Side-chain swaps in an antibody against dihydrofolate synthase / folylpolyglutamate synthase

The target, dihydrofolate synthase / folylpolyglutamate synthase from Bacilli (possibly a single domain): MDGAHNPHAIKALLATLQERFADYRKEILFTCIKTKALEDMLDLLGAMPDTELTLTHFDDSRATDENVLEEAAKSRNLSYQGWQDFLEQKLTDKKEEKQTVRIVTGSLYFLSQVRAYLMERKNENGYTKD

The starting antibody Fv, numbered sequentially along each chain: VH: DVKLVESGGGLVKLGGSLKLSCAASGFKFEYNALSWVRQTPEKRLELVATIYAVGDYIYHPDTMKGRFTISRDNAKNTLYLQMSSLKSEDTALYYCARIGLYNPPRIDYWGQGTTLTVSS VL: DVVMTQTPLSLPVSLGDPASISCRSSQSLLDSSGNNSLHWYLQKPGQSPKLLIYKASNRFSGVPDKFSGSGSGTDFTLKISRVEAEDQGVYFCSQGLGYTTTFGGGTKLEIK

Modelled complex:
Amino acid sequence: MDGAHNPHAIKALLATLQERFADYRKEILFTCIKTKALEDMLDLLGAMPDTELTLTHFDDSRATDENVLEEAAKSRNLSYQGWQDFLEQKLTDKKEEKQTVRIVTGSLYFLSQVRAYLMERKNENGYTKD
Amino acid sequence: DVKLVESGGGLVKLGGSLKLSCAASGFKFEYNALSWVRQTPEKRLELVATIYAVGDYIYHPDTMKGRFTISRDNAKNTLYLQMSSLKSEDTALYYCARIGLYNPPRIDYWGQGTTLTVSS
Amino acid sequence: DVVMTQTPLSLPVSLGDPASISCRSSQSLLDSSGNNSLHWYLQKPGQSPKLLIYKASNRFSGVPDKFSGSGSGTDFTLKISRVEAEDQGVYFCSQGLGYTTTFGGGTKLEIK
């Protein structure tokens, strides 16, 4: 998970992915807070080879409006999906042709919600098992 | 508004060298991968090389490795192809090409091309 | 290497008639996202190639709806509903799977 939230931070993330995970398929789940830099960040993410980009929204007063993100995805022929549904699908999907790295990025506030969700899911699984 | 203008073609002897340039405008050059594609006298299209925007990632087909070097100067919005050890089969029209954003890769804009002729 | 085979190599067509061009790949062009990495280009006489169809069936900006693409996996078709003089040229298919772009041999469409 990475909190890149402006074009400079996105460039740094992509350089790291290319240096350390060049041979991996990349799956990026992205959303951000309200910003004028949304299009620049999406264009940078779209330049990354062997990468599937999915846009989402999160429930926070600072978050970019859902309709803005959904339209951005539509106009770029990208997937748009709820982040919890995305994570549950990926956690249960075990078949991979190629080594894959998954990146959740775009906002520290979004990452906080994702981290809390994953910790709660881990605790629920632990408690339901004898 | 997207423009790609190739230059630097010409007549070169067998074994010689030549550097092609492509001046780009009308888009944020630094965000796109770019390719050189050549069209042979038989009108076949062949990828020569691709350079990606991120991390200086370069792809060459196996048949092109070792003789051609693709590079870019983002400050000048210019793509280059350095060619060496030229053979007669390298005679072709060389296109500068922009790779559209988001996978899968596809060429969405082509330049007009510049001609390389390799003489014996 | 992924080999792209186009048929026919030459396609004479009467003005106003439909046309169909086939492209076959030596291996499946479905990527891990379920998209077909198959694209179509038109090179009109004296011009550079221009993108027509990407991901098998999506028309590029400004491309008339008389052009349609179909197919999946290894077999793909480009259709032109009514051929006009400005549709003459060489049509190429290409693949981008695994970043090893290769092109078909081309189909020359001419008004007979």
């Amino acid at each position: 998970m990475d909190g890149a939230h402006n074009p400079h931070a996105i460039k740094a993330l992509l350089a790291t992915l290319q240096e350390r995970f060049a041979d991996y398929r990349k799956e990026i789940l992205f959303t951000c807070i309200k910003t004028k830099a949304l299009e620049d960040m999406l264009d940078l993410l779209g330049a990354m080879p062997d990468t599937e980009l999915t846009l989402t929204h999160f429930d926070d007063s600072r978050a970019t409006d859902e309709n803005v993100l959904e339209e951005a995805a539509k106009s770029r022929n990208l997937s748009y999906q709820g982040w919890q549904d995305f994570l549950e699908q990926k956690l249960t999907d075990k078949k991979e042709e190629k080594q894959t790295v998954r990146i959740v990025t775009g906002s520290l506030y979004f990452l906080s919600q994702v981290r809390a969700y994953l910790m709660e899911r881990k605790n629920e699984n632990g408690y339901t098992k004898d | 508004d997207v423009k790609l203008v190739e230059s630097g073609g010409g007549l070169v002897k067998l074994g010689g060298s030549l550097k092609l340039s492509c001046a780009a405008s009308g888009f944020k050059f630094e965000y796109n991968a770019l390719s050189w594609v050549r069209q042979t006298p038989e009108k076949r299209l062949e990828l020569v090389a691709t350079i990606y925007a991120v991390g200086d990632y370069i792809y060459h087909p196996d048949t092109m490795k070792g003789r051609f070097t693709i590079s870019r100067d983002n400050a000048k919005n210019t793509l280059y192809l350095q060619m060496s050890s030229l053979k007669s089969e390298d005679t072709a029209l060389y296109y500068c090409a922009r790779i559209g954003l988001y996978n899968p890769p596809r060429i969405d804009y082509w330049g007009q091309g510049t001609t390389l002729t390799v003489s014996s | 290497d992924v080999v792209m085979t186009q048929t026919p190599l030459s396609l004479p067509v009467s003005l106003g008639d439909p046309a169909s061009i086939s492209c076959r790949s030596s291996q499946s062009l479905l990527d891990s996202s379920g998209n077909n990495s198959l694209h179509w280009y038109l090179q009109k006489p004296g011009q550079s190639p221009k993108l027509l169809i990407y991901k098998a069936s999506n028309r590029f900006s400004g491309v008339p709806d008389k052009f349609s693409g179909s197919g999946s996996g290894t077999d793909f078709t480009l259709k032109i509903s009514r051929v006009e003089a400005e549709d003459q040229g060489v049509y190429f298919c290409s693949q981008g799977l695994g970043y090893t772009t290769t092109f078909g041999g081309g189909t020359k469409l001419e008004i007979k």

Every structure and every effect on binding described here comes from computation, not experiment.

What would you expect if VH p.Asn103Thr and VL p.Tyr99Arg were applied to the starting design?

Prediction: Expect weaker binding, likely, and the starting design stays. VH Asn103, in CDR-H3, hydrogen-bonds to the backbone of target Thr51, while VL Tyr99, in CDR-L3, rests against target Pro49. The candidate cannot be placed reliably, so its contacts are unknown. Threonine may fall short of that backbone, or arginine may suit proline less well than a ring does.

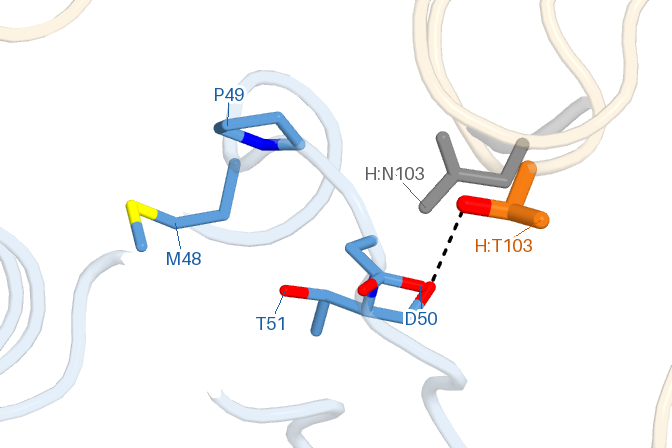
VH p.Asn103Thr near target Pro49, Asp50 and Thr51, with the old side chain gray, the new one orange and target residues blue. In every panel, a dashed line is a polar contact in that particular model; the text counts only contacts that most of the models share.

Do VH p.Tyr31Leu and VH p.Asn103His together weaken or strengthen the binder's grip?

Prediction: They strengthen it, and both are carried forward. In CDR-H1, Leu31 keeps the tyrosine's contact with target Asp43 but loses target Leu44. His103 trades the backbone hydrogen bond for packing against target Thr51. VH Lys28 gains a salt bridge to target Asp43, and VL Asn35 replaces VL Ser33 in hydrogen-bonding to target Glu52, although VL Asp31 now lies near that like charge. Neither swap can be credited alone.

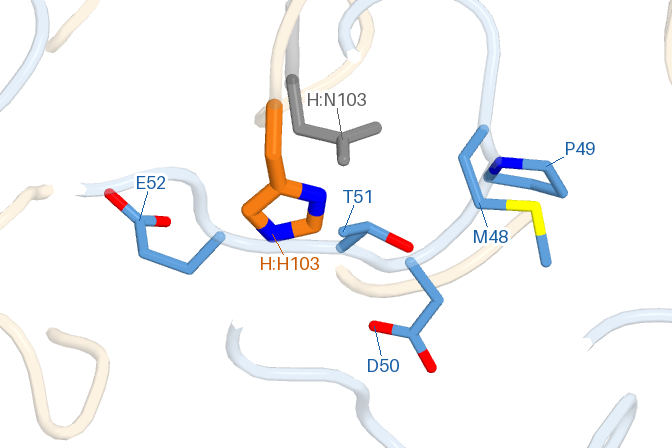
VH p.Asn103His near target Asp50, Thr51 and Glu52.

Is the binder worse after VH p.Tyr102Leu than the best design so far?

Prediction: Yes, it binds far worse, and the swap is dropped. Tyr102, in CDR-H3, nestles among target Leu42, Gly46, Leu53, Arg76 and Leu78. It hydrogen-bonds to target Arg76 and the Leu42 backbone, and its own backbone bonds to that of target Gly46. With leucine, no trustworthy binding arrangement emerges. The site probably needs tyrosine's broad ring and polar tip, both of which leucine lacks.

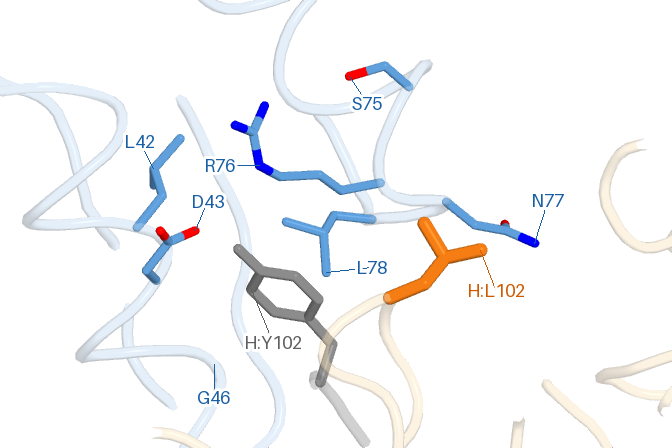
VH p.Tyr102Leu, laid onto the earlier design's pose, near target Leu42, Gly46, Arg76 and Leu78.

How does a candidate with VH p.Tyr102Leu and VH p.His103Asn fare against the best design so far?

Prediction: It fares far worse, and neither swap is kept. Tyr102's network and His103's contact with target Thr51 are given up, and the candidate's position on the target is uncertain. Restoring the original asparagine does not rescue Leu102.

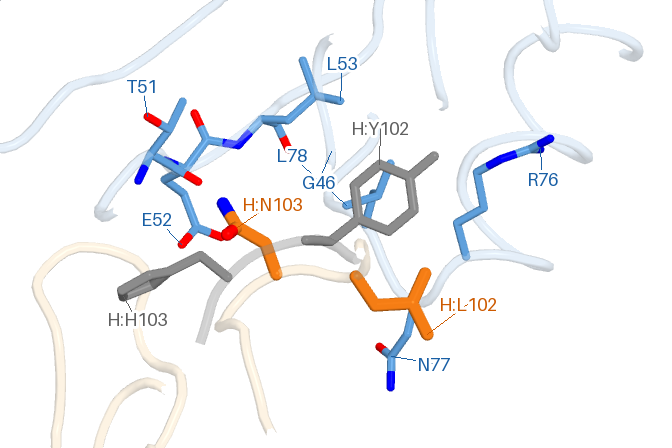
VH p.Tyr102Leu and p.His103Asn, laid onto the earlier design's pose, near target Gly46, Thr51, Leu53 and Arg76.

Are VH p.Tyr52Trp and VH p.Tyr102Ile likely to make the binder stickier?

Prediction: No, likely far less sticky, and both are discarded. Tyr52, in CDR-H2, lies against target Pro49, but no dependable model shows where the larger tryptophan goes. Isoleucine shares leucine's lack of a ring and hydroxyl, which could explain the loss, so tryptophan's own effect remains unknown.

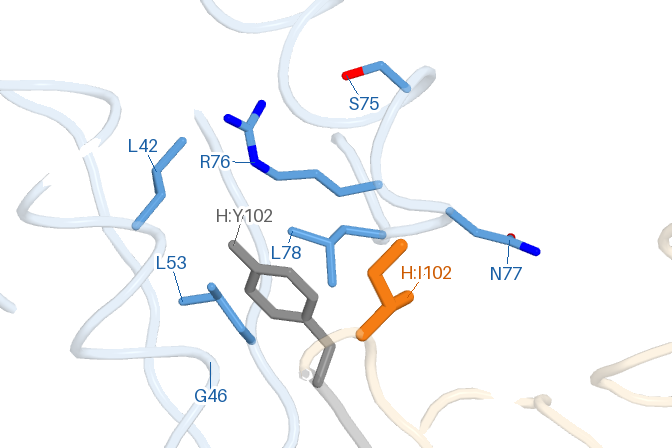
VH p.Tyr102Ile, laid onto the earlier design's pose, near target Leu42, Gly46, Leu53 and Arg76.

What would you expect from VL p.Tyr54Lys?

Prediction: Expect weaker binding, likely, so the tyrosine stays. This framework residue both leans on and hydrogen-bonds to target Asn77, whereas lysine only grazes it. VL Ser33 also loses its hydrogen bond to target Arg25. A rigid ring probably presents a bonding group here better than a flexible chain does.

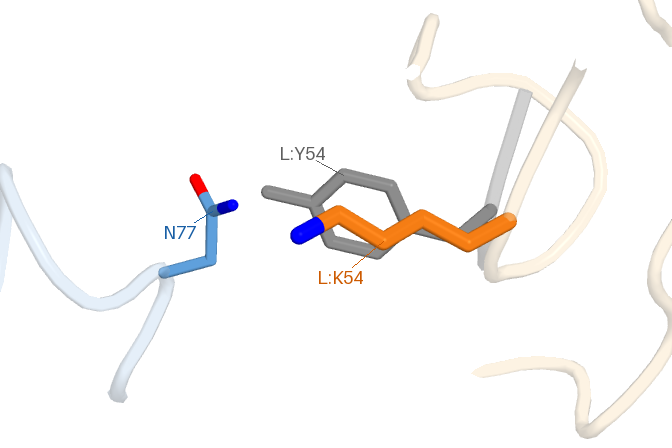
VL p.Tyr54Lys beside target Asn77.

Does VH p.Gly55Ile weaken or strengthen the grip?

Prediction: It strengthens it, and the swap joins the best design so far. Gly55, in CDR-H2, hardly reaches target Gln18, but isoleucine settles against target Leu14, Gln18, Met48 and Pro49. Covering this largely nonpolar patch seems to outweigh the contacts lost by VH Val54 with target Gln18 and Met48, and by VL Tyr99 with target Asp50.

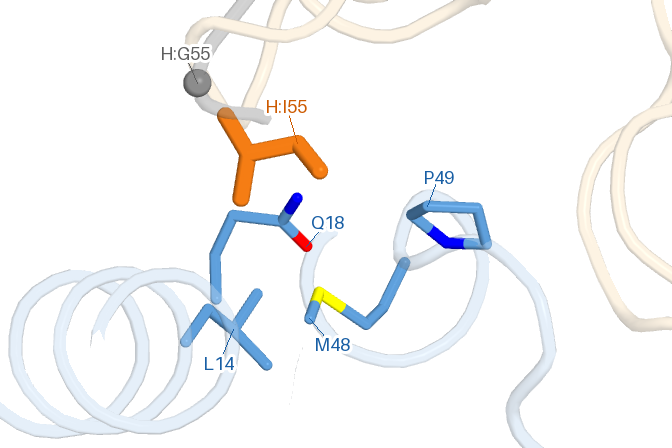
VH p.Gly55Ile near target Leu14, Gln18, Met48 and Pro49.

Is the binder worse after VL p.Ser28Leu, VL p.Asp31Arg and VL p.Leu97Arg than the best design so far?

Prediction: No, it binds better, and all three are carried forward. In CDR-L1, Asp31 forms a salt bridge with target Arg25 but sits near the like-charged target Glu52. Arg31 reverses this, pairing with target Asp50 and Glu52 while lying against Arg25. Position 28, in the same loop, makes no lasting contact either way, and Arg97, in CDR-L3, only brings another positive charge near target Arg25.

VH His103 also gains contact with target Glu52, while VL Ser33 trades its packing on that residue and its bond to target Arg25 for a hydrogen bond to Glu52. Better charge matching may help, but no swap is isolated.

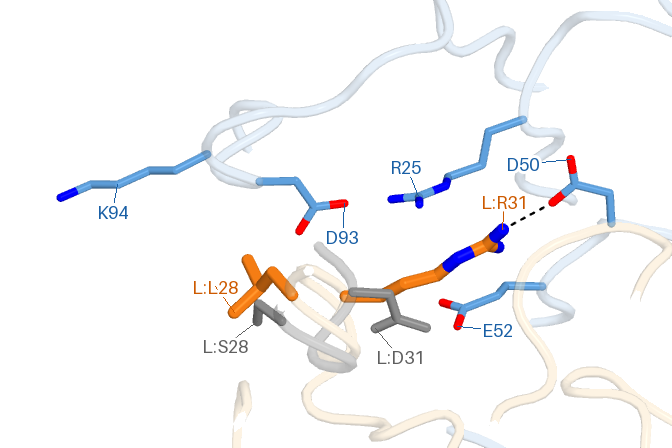
VL p.Asp31Arg and p.Ser28Leu, with target Arg25, Asp50 and Glu52.

How does a candidate with VL p.Gly98Ala and VL p.Tyr99Phe fare against the best design so far?

Prediction: It fares about equally, and neither swap is adopted. Ala98, in CDR-L3, merely brushes target Asp50, as glycine does. Phe99 keeps the contact with target Pro49 but gives up tyrosine's hydrogen bonds to target Gln18 and the Ala22 backbone. Those bonds apparently add little, perhaps because water can satisfy the same groups.

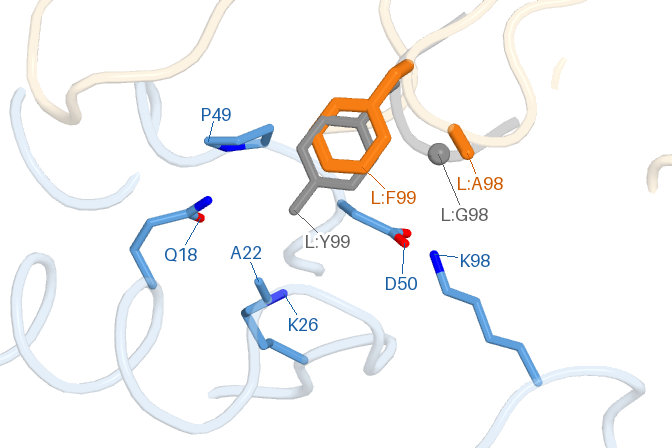
VL p.Tyr99Phe and p.Gly98Ala near target Gln18, Ala22, Pro49 and Asp50.

Is VL p.Ser32Thr likely to make the binder stickier?

Prediction: No, likely unchanged, and serine stays. Both residues only skim target Glu27 from CDR-L1, so the added methyl group seems to have little to engage.

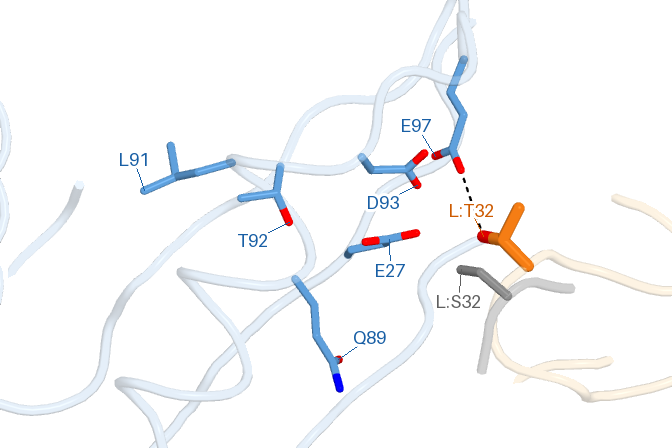
VL p.Ser32Thr near target Glu27 and Asp93.

What would you expect from VH p.Tyr102Pro with VL p.Arg31Leu?

Prediction: Expect much weaker binding, likely, and neither swap is kept. Pro102 touches only target Gly46 and Leu78, with no hydrogen bonds, while VL Leu31 contacts target Glu52 without salt bridges. VH Leu101 loses target Asp43 and Gly46, and VH His103 shifts from target Glu52 toward Pro49 and Asp50. Proline, which lacks both an aromatic ring and a backbone NH, is the likelier cause given the earlier swaps there.

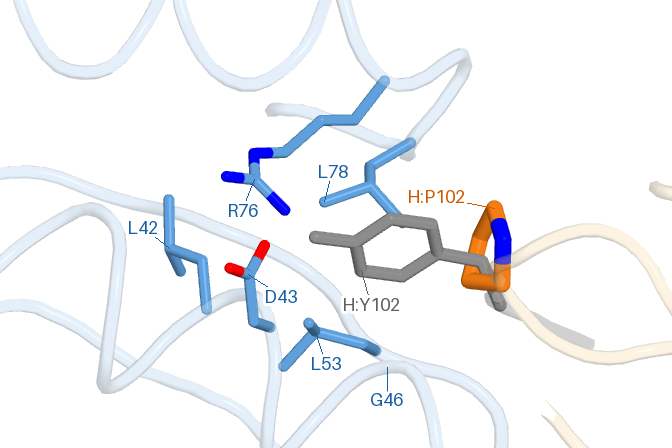
VH p.Tyr102Pro near target Leu42, Gly46, Arg76 and Leu78.

Do VH p.Tyr102Leu and VL p.Gly98Lys weaken or strengthen the grip?

Prediction: They weaken it greatly, and both are dropped. Lysine could in principle pair with target Asp50, which Gly98 scarcely meets, but the modelled complex is too uncertain to show this. Removing Tyr102's ring and hydroxyl is probably enough to explain the result.

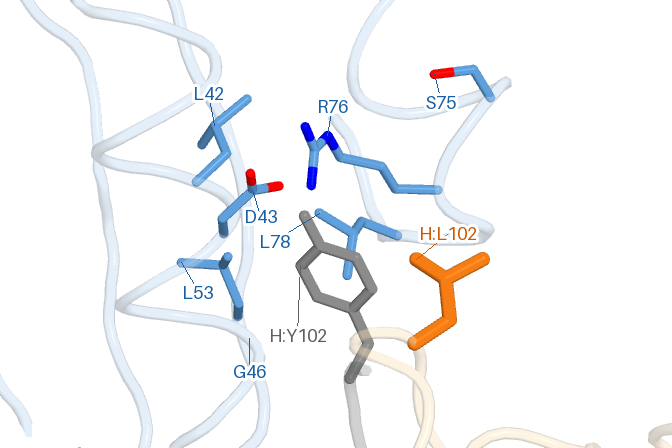
VH p.Tyr102Leu near target Leu42, Gly46, Leu53 and Arg76.

Is the binder worse after VL p.Arg31Thr than the best design so far?

Prediction: No, it binds about the same, and arginine stays. Threonine gives up the salt bridges to target Asp50 and Glu52, lying at the fringe of target Arg25, Glu52 and Glu96. However, neither it nor VL Arg97 now sets a positive charge near target Arg25. VL Ser32 gains hydrogen bonds to target Arg25 and Glu27, and VH His103 reaches target Asp50. These changes may cancel out, so the salt bridges look dispensable.

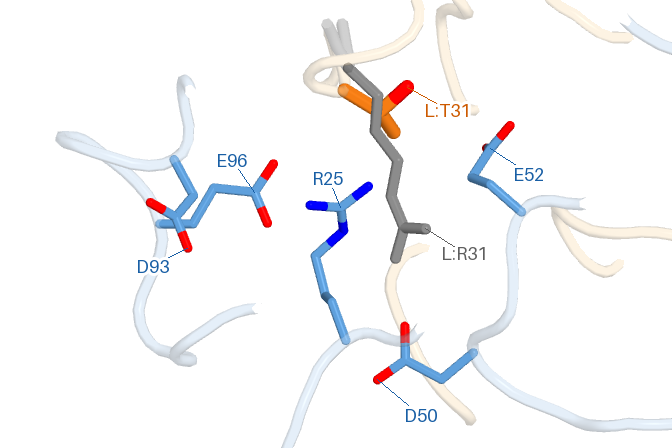
VL p.Arg31Thr near target Arg25, Asp50, Glu52 and Glu96.

How does a candidate with VH p.Pro105Phe fare against the best design so far?

Prediction: It fares better, and the swap is carried forward. Neither residue at this CDR-H3 position makes a lasting target contact. Elsewhere, VL Tyr99 gains packing against target Gln18 and VH Leu101 loses target Asp43. These contacts do not explain the gain, though a change in the loop's shape might.

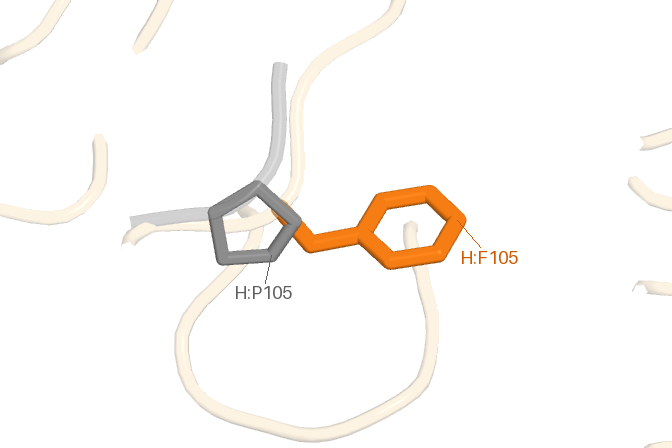
VH p.Pro105Phe, with no target residue close enough to be drawn.

Are VH p.Tyr102Gln, VL p.Arg31Trp and VL p.Lys55Gln likely to make the binder stickier?

Prediction: No, likely less sticky, and none is kept. VH Gln102 makes only glancing contact with target Leu42, Gly46, Arg76 and Leu78. VL Trp31 spreads over target Arg25, Asp50, Thr51 and Glu52 but loses the salt bridge to Asp50. In CDR-L2, VL Gln55 hydrogen-bonds to target Asn77, whose backbone the lysine had bound.

VH Lys28 loses its salt bridge to target Asp43 and VL Asn58 its bond to target Asn77, while VH Leu31, Val54 and Leu101 make some new contacts. The drop is smaller than with other Tyr102 replacements, but the combined swaps obscure why.

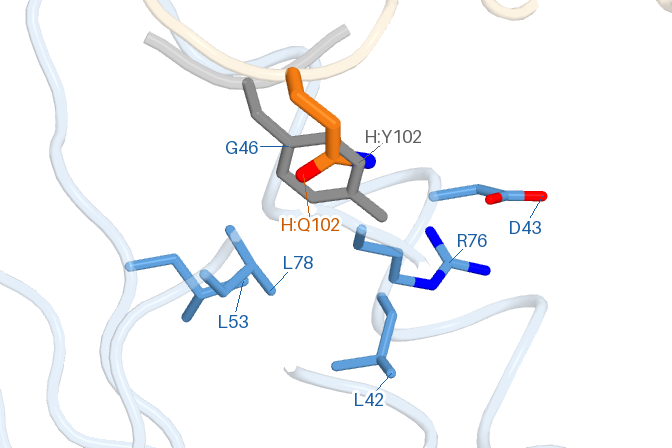
VH p.Tyr102Gln near target Leu42, Gly46, Arg76 and Leu78.

The best design overall carries VH p.Tyr31Leu, p.Gly55Ile, p.Asn103His and p.Pro105Phe, with VL p.Ser28Leu, p.Asp31Arg and p.Leu97Arg. Its interface is modelled with confidence, and it is predicted to bind far better than the starting design.

Its sequence: VH: DVKLVESGGGLVKLGGSLKLSCAASGFKFELNALSWVRQTPEKRLELVATIYAVIDYIYHPDTMKGRFTISRDNAKNTLYLQMSSLKSEDTALYYCARIGLYHPFRIDYWGQGTTLTVSS VL: DVVMTQTPLSLPVSLGDPASISCRSSQLLLRSSGNNSLHWYLQKPGQSPKLLIYKASNRFSGVPDKFSGSGSGTDFTLKISRVEAEDQGVYFCSQGRGYTTTFGGGTKLEIK

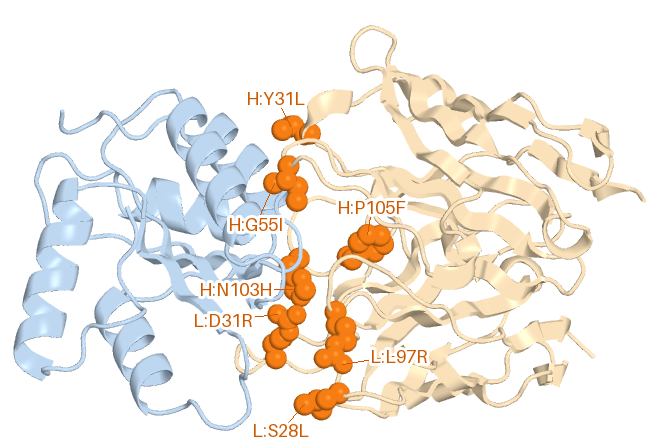
The whole final complex, with the target pale blue, the binder pale orange and side chains that differ from the start as orange spheres.

The predictions favor, above all, tyrosine at VH 102, packing and hydrogen-bonding at the site formed by target Leu42, Gly46, Leu53, Arg76 and Leu78. They also favor a nonpolar side chain such as isoleucine at VH 55, covering the target patch around Leu14, Met48 and Pro49, and tyrosine at VL 54 against target Asn77. Phenylalanine at VH 105 helps for unclear reasons, while VH Leu31 and His103 are supported only as a pair.

The charged area around target Arg25, Asp50 and Glu52 appears more forgiving. Arginine or threonine serves at VL 31, serine or threonine at VL 32, and the ring at VL 99 seems not to need its hydroxyl. The predictions argue against lysine at VL 54 and against giving up VH Tyr102, since every candidate lacking it is predicted to bind worse.